Biochemist: The target is a Pseudomonas protein containing an antitoxin Xre/MbcA/ParS toxin-binding domain: MLHDLVHEGLPFEYLDRIASLLQAQRVVITKAICIAPSTLARRAIAGRFNAVESDRLVALVAVFEEALSLFENDVAAATEWMSSPVRGLGSKCPLDMLGTRVETKAVFDFIGQLERGVLV

The starting binder is a nanobody, numbered sequentially along its chain: QVQLVESGGGSAQPGGSLRLSCAVSGSIFSNTAVGWFRQAPGKQRELVARIRIKTGATNYADSVKGRFTISRDNGWNTVYLQSNSLKPEDSAVYYCNVKMNLSLIGLDVDYWGQGTQVTVSS

A model of the two together, with the target as the first chain:
Amino acid sequence: MLHDLVHEGLPFEYLDRIASLLQAQRVVITKAICIAPSTLARRAIAGRFNAVESDRLVALVAVFEEALSLFENDVAAATEWMSSPVRGLGSKCPLDMLGTRVETKAVFDFIGQLERGVLV
Amino acid sequence: QVQLVESGGGSAQPGGSLRLSCAVSGSIFSNTAVGWFRQAPGKQRELVARIRIKTGATNYADSVKGRFTISRDNGWNTVYLQSNSLKPEDSAVYYCNVKMNLSLIGLDVDYWGQGTQVTVSS
Repeated sequence: MLHDLVHEGLPFEYLDRIASLLQAQRVVITKAICIAPSTLARRAIAGRFNAVESDRLVALVAVFEEALSLFENDVAAATEWMSSPVRGLGSKCPLDMLGTRVETKAVFDFIGQLERGVLV
Repeated sequence: QVQLVESGGGSAQPGGSLRLSCAVSGSIFSNTAVGWFRQAPGKQRELVARIRIKTGATNYADSVKGRFTISRDNGWNTVYLQSNSLKPEDSAVYYCNVKMNLSLIGLDVDYWGQGTQVTVSS
């Protein structure tokens, strides 16, 4: 049986690490990964997120890394962009698009288009 | 979430060729490497070939250099392993792998396919 950290669940401590990276409140992260407060409390006791929640956290960090590149490592600008409606994404916030594979891919493809248009 | 589905495995004669495909569903980030590993019975899983998305840089196991070529389509929806000059020693289950390096949190995340059997008759 093949294992990876996402299938086993990311340690709960990554929640606050990721929030710090985005310079954002914890609630910004928990909303983005679609976790209810009662479920979050159970995860804190368990010490780990489940596989779906962990995959969403990974996607969130990866989107943030791409947005940082787009905004020349300006954390505040990248986080603001991720928290704001984007017309090219149907007026959705990128942080609201991490709940499904299709929406997450749309965010990454859009960032890639912006980088190619800016750089090319 | 990333899902990986291998195809193109099967039987070949020595000296023959097979083209393995890995369909990648989900987001592939610029800090990602995509590759092929293999595992023969009684042996540990070993790297066969890897390609980095950002640079296009490739890495091959010494045992397959000059015979195997890793490639991808423009959208990174499919990664290929062209396996030429096959030998019985190449018989194994071949796994597609996606490794994401999340450098901001110091984490490497691996995703694996279920594998495809390659059998080279003697």

Where does it sit?

Structural biologist: Every structure and binding effect here is a computational prediction, not a measurement. CDR3 lies on a largely helical surface, where the target's nonpolar L21, V58, V61 and A62 are flanked by acidic D55 and E65. CDR1 reaches the target's E66 and F108. Substitutions are always in the binder, and our reference is the best design so far.

Biochemist: Is it correct that the L104A mutant outperforms the reference?

Structural biologist: No, predicted performance is on par. This CDR3 leucine touches the target's L21, F64, E65 and L68. Alanine gives up F64 and L68 but keeps the backbone hydrogen bond to E65, so the bulk seems dispensable. The bond from binder Y111 to target D55 also goes, at no evident cost.

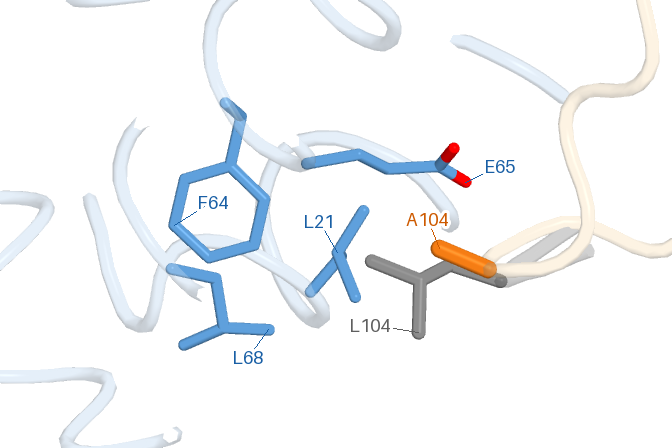
L104A beside L21, F64, E65 and L68, with the old side chain gray, the new one orange and target residues blue. In every panel, a dashed line is a polar contact in that particular model; a bond that most other predictions lack is treated as absent in the text.

Biochemist: Is the mutant with F29V, S103G, I105Y and Y111F worth pursuing?

Structural biologist: No, it is predicted to bind far worse, with no reliable placement on the target. Tyrosine may crowd the space I105 fills among the target's Y14, L21 and V61, and phenylalanine lacks the hydroxyl that bonds to target D55. Neither can be separated from shrinking residue 29 or loosening the backbone at 103.

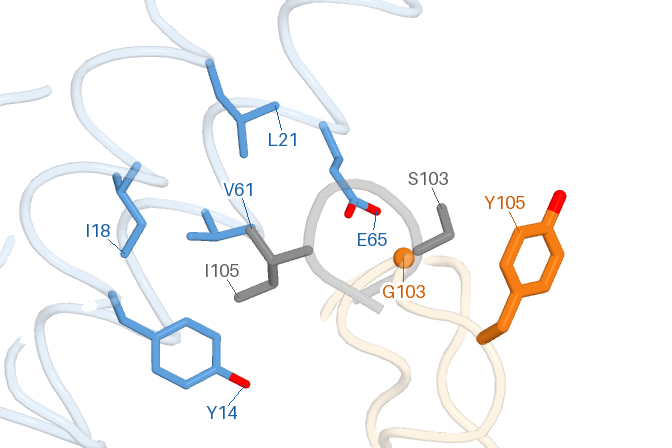
I105Y and S103G laid onto the reference pose, near target Y14, I18, L21, V61 and E65.

Biochemist: Are F29S and T58I together likely to strengthen binding?

Structural biologist: Yes, likely, and this becomes the reference. In CDR1, phenylalanine rests on the target's A59, A62 and F108, while serine touches E66 and F108. A small polar residue may suit that acidic edge. Binder position 58, in CDR2, makes no lasting contact either way, but its contribution can't be excluded.

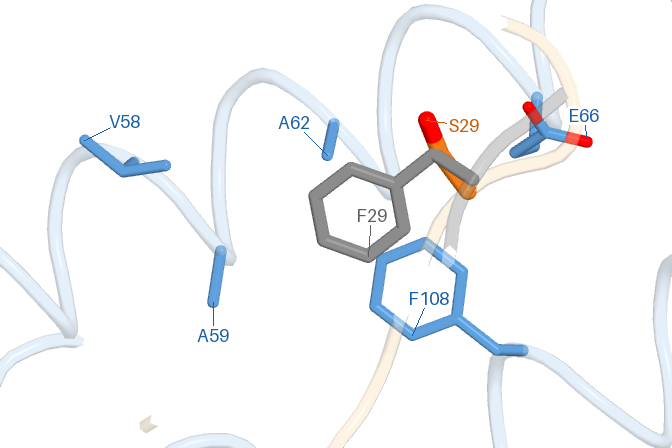
F29S with target V58, A59, A62, E66 and F108.

Biochemist: Does R52S outperform the reference?

Structural biologist: No, they are on par in the predictions. Neither arginine nor serine at this CDR2 position engages the target consistently, so we keep the reference.

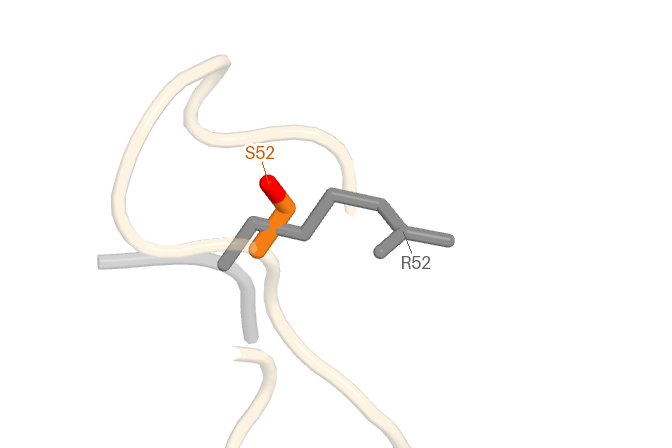
R52S, with no target residue close enough to draw.

Biochemist: Is S27G worth pursuing?

Structural biologist: Yes, it is predicted to bind far better and becomes the reference. The CDR1 serine touches target F108 and hydrogen-bonds to the backbone of target K105; glycine only grazes them. However, the binder's framework N77 gains a hydrogen bond to K105, while its L104 leaves target L68. Glycine's small size and flexibility may let the binder settle more favorably.

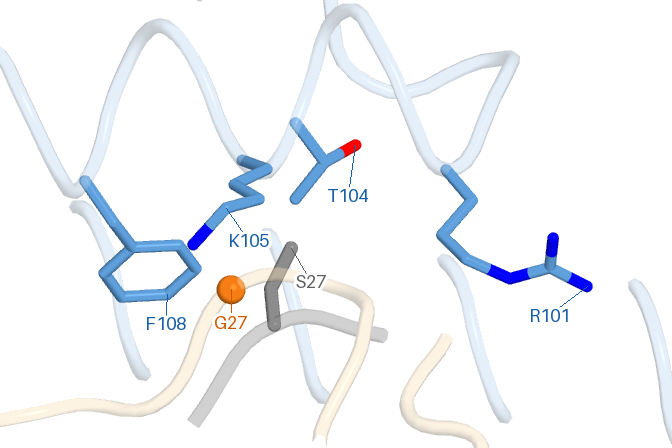
S27G near target R101, T104, K105 and F108.

Biochemist: Is L107I with D110N likely to strengthen binding?

Structural biologist: No, the pair is probably neutral, so neither is kept. Both are in CDR3. Isoleucine preserves leucine's nonpolar contact with target L5. Residue 110 goes from brushing target D4 to making a backbone hydrogen bond with it, without apparent benefit.

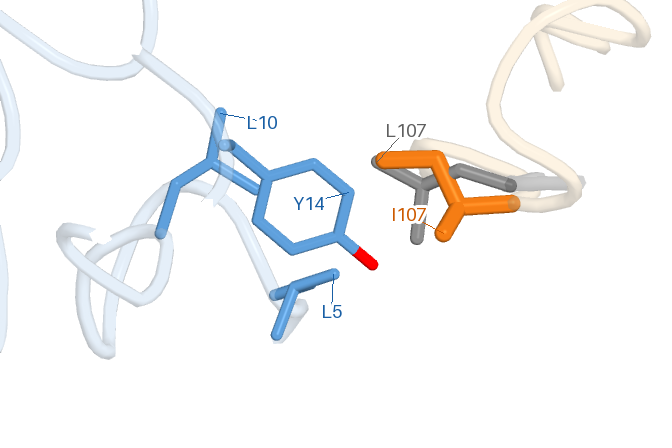
L107I beside target L5, L10 and Y14.

Biochemist: Would G27D, N101K, I105L and Y111N together outperform the reference?

Structural biologist: No, the mutant is predicted to underperform by a wide margin. Aspartate 27 contacts the target's T104, K105 and F108, and binder N77 loses its bond to K105. Asparagine 111 gives up tyrosine's bond to target D55. Leucine 105 adds contacts with target I18 and L21, while residue 101 still only skims target E65. Refilling position 27 is a plausible cause, though not an isolated one.

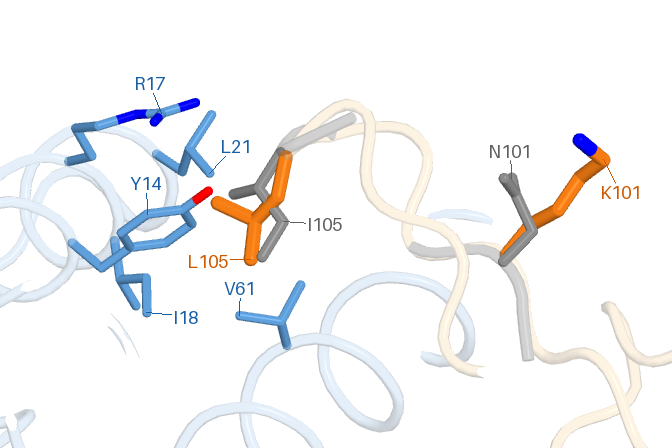
I105L and N101K with target Y14, R17, I18, L21 and V61.

Biochemist: Is the combination of S30I, L102H, L104M and D110E worth pursuing?

Structural biologist: No, modelled binding is much weaker. Isoleucine 30 loses serine's side-chain hydrogen bond to target E66. Histidine 102 gains one to target E65, but puts a polar ring on the nonpolar V58, V61 and A62. Methionine 104 moves toward target L21 and L68, while residue 110 stays marginal. Binder residues 103 and 104 both lose their backbone bonds to E65, which may unseat the loop.

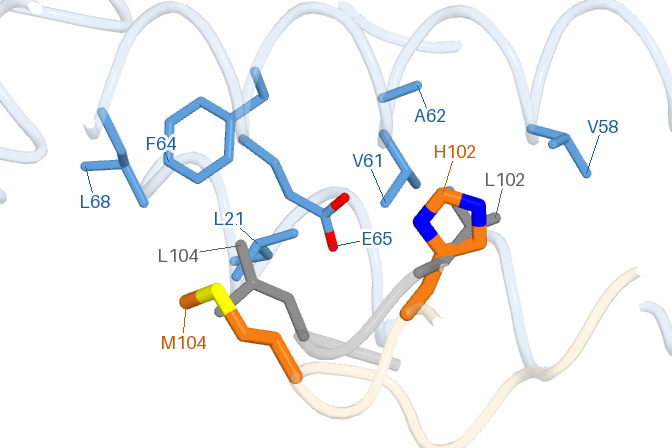
L102H and L104M with target L21, V58, V61, A62, F64, E65 and L68.

Biochemist: Is I105T with D110I likely to strengthen binding?

Structural biologist: No, it probably weakens it. Isoleucine 105 spans target Y14 and V61, whereas the smaller, polar threonine reaches only V61. Residue 110 hardly meets target D4 in either form. I suspect the lost nonpolar coverage, although other CDR3 residues gain contacts.

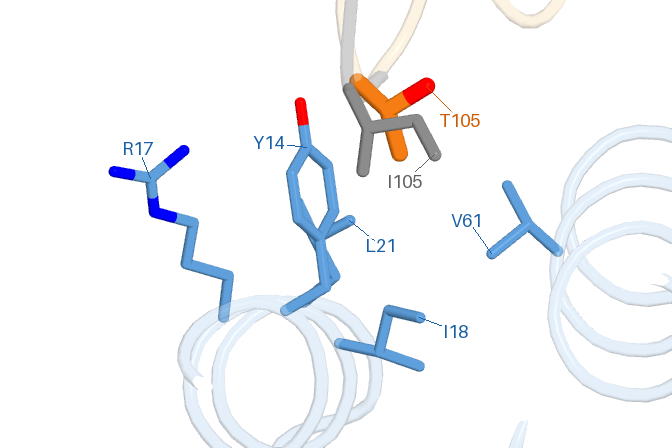
I105T with target Y14, R17, I18, L21 and V61.

Biochemist: Does D110E alone outperform the reference?

Structural biologist: No, computed performance is about equal. The longer acid grazes target L2 instead of D4, and binder M100 picks up target A62. Position 110 looks peripheral.

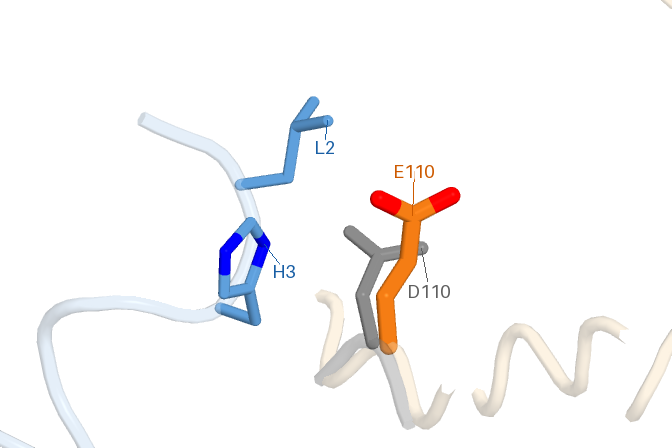
D110E near target L2 and H3.

Biochemist: Is a mutant carrying I28L, S29W, L107A and Y111V worth pursuing?

Structural biologist: No, predicted binding is far poorer, and no dependable pose emerges. Residue 28 only brushes target F108 in the reference. Tryptophan adds considerable bulk beside target E66, alanine shortens the side chain resting on target L5, and valine cannot bond to target D55. Any of these could contribute.

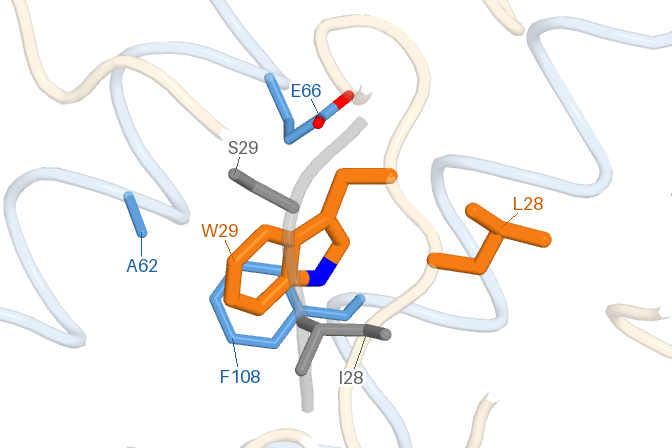
S29W and I28L near target A62, E66 and F108.

Biochemist: Are S30R, L104D, L107I and Y111E likely to strengthen binding?

Structural biologist: No, they probably weaken it greatly, and the binder's position is again uncertain. Aspartate 104 and glutamate 111 would face the target's acidic E65 and D55, so repulsion is plausible. L107I was tolerated earlier, and arginine's own effect beside target E66 can't be judged.

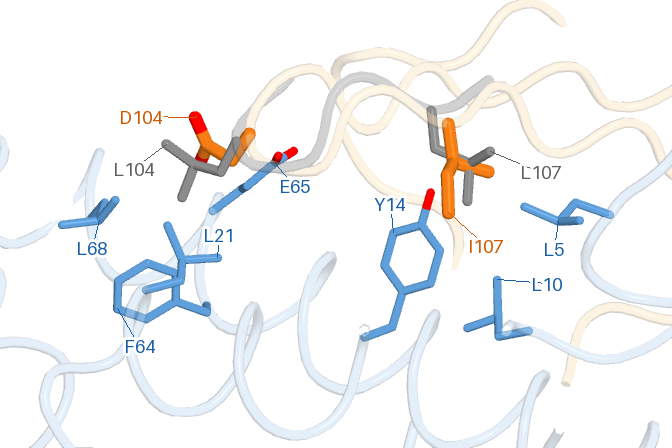
L104D and L107I with target L5, L10, Y14, L21, F64, E65 and L68.

Biochemist: Does the mutant with S30K, R52S, N101T and S103K outperform the reference?

Structural biologist: Yes, it is predicted to, and all four carry forward. Lysine 30 keeps the backbone bond to target E66 and replaces serine's side-chain bond with salt bridges to target E66 and E115. Residue 103 retains its backbone bond to target E65, residue 101 still only skims it, and residue 52 stays clear of the target. Charge pairing is the likeliest explanation, though S30K isn't tested alone.

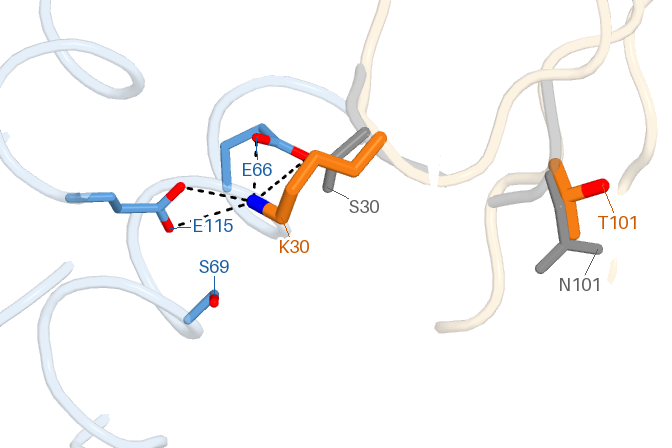
S30K and N101T with target E66, S69 and E115.

Biochemist: Is G27S with S29F worth pursuing?

Structural biologist: No, it is expected to bind far worse. With these starting residues restored, the binder shifts and neither holds a contact with the target. Binder Q1 also loses its hydrogen bonds to the target's L98, R101 and T104. This supports keeping that stretch of CDR1 small.

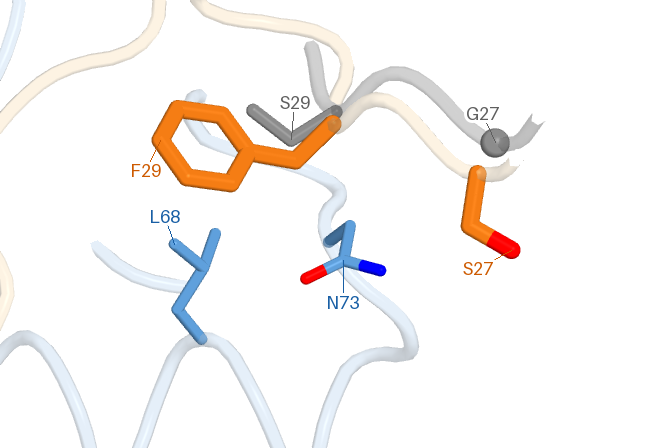
S29F and G27S, with the old binder laid onto the new pose near target L68 and N73.

Biochemist: Is L102M likely to strengthen binding?

Structural biologist: No, it probably weakens it. Both CDR3 side chains touch the target's V58, V61 and A62, so the contacts don't explain the drop. Branched leucine may simply fit better than flexible methionine.

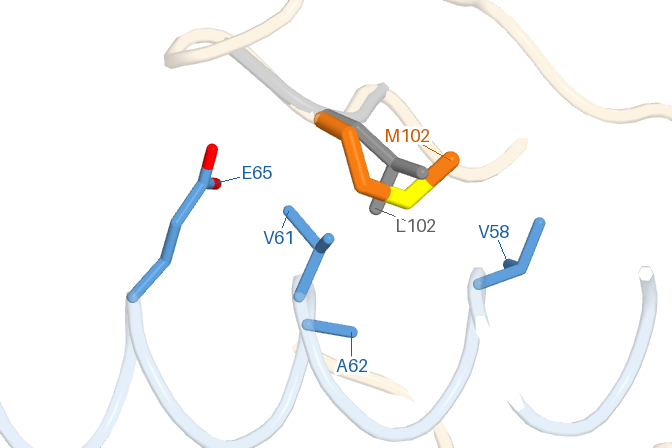
L102M with target V58, V61, A62 and E65.

Biochemist: Which design is best overall?

Structural biologist: The one carrying S27G, F29S, S30K, R52S, T58I, N101T and S103K. It has a confidently modelled interface and is predicted to bind far better than the start: QVQLVESGGGSAQPGGSLRLSCAVSGGISKNTAVGWFRQAPGKQRELVARISIKTGAINYADSVKGRFTISRDNGWNTVYLQSNSLKPEDSAVYYCNVKMTLKLIGLDVDYWGQGTQVTVSS

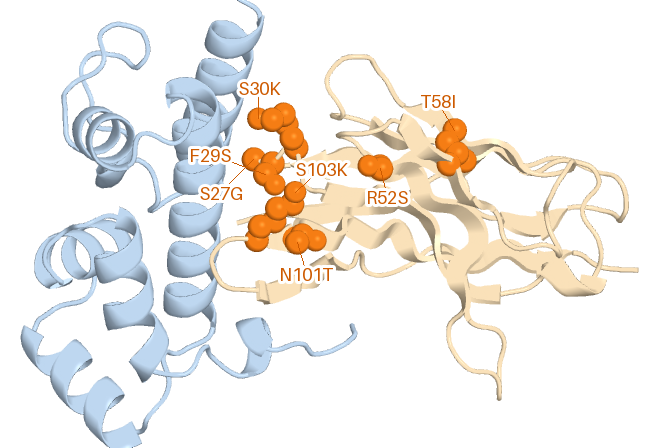
The final complex, with the target pale blue, the binder pale orange and side chains that differ from the start as orange spheres.

Biochemist: What does this target want from a binder?

Structural biologist: The predictions favor a nonpolar CDR3, with leucine at 102 on the target's V58, V61 and A62, isoleucine at 105 against Y14 and V61, and leucine or isoleucine at 107 on L5. The binder's backbone at 103 and 104 bonds to target E65, and the side chain at 104 can be small. Tyrosine at 111, facing target D55, is prudent to keep, although it is never replaced alone.

In CDR1, glycine at 27 has the clearest support, with serine at 29 and lysine at 30, toward target E66 and E115, favored in combinations. The binder's framework Q1, Q3 and N77 add hydrogen bonds around target R101 and K105, while its positions 52 and 110 appear tolerant. The predictions argue against methionine at 102 and, less directly, against bulk at 27 and 29, polar residues on the nonpolar patch, and acids facing the target's D55 or E65.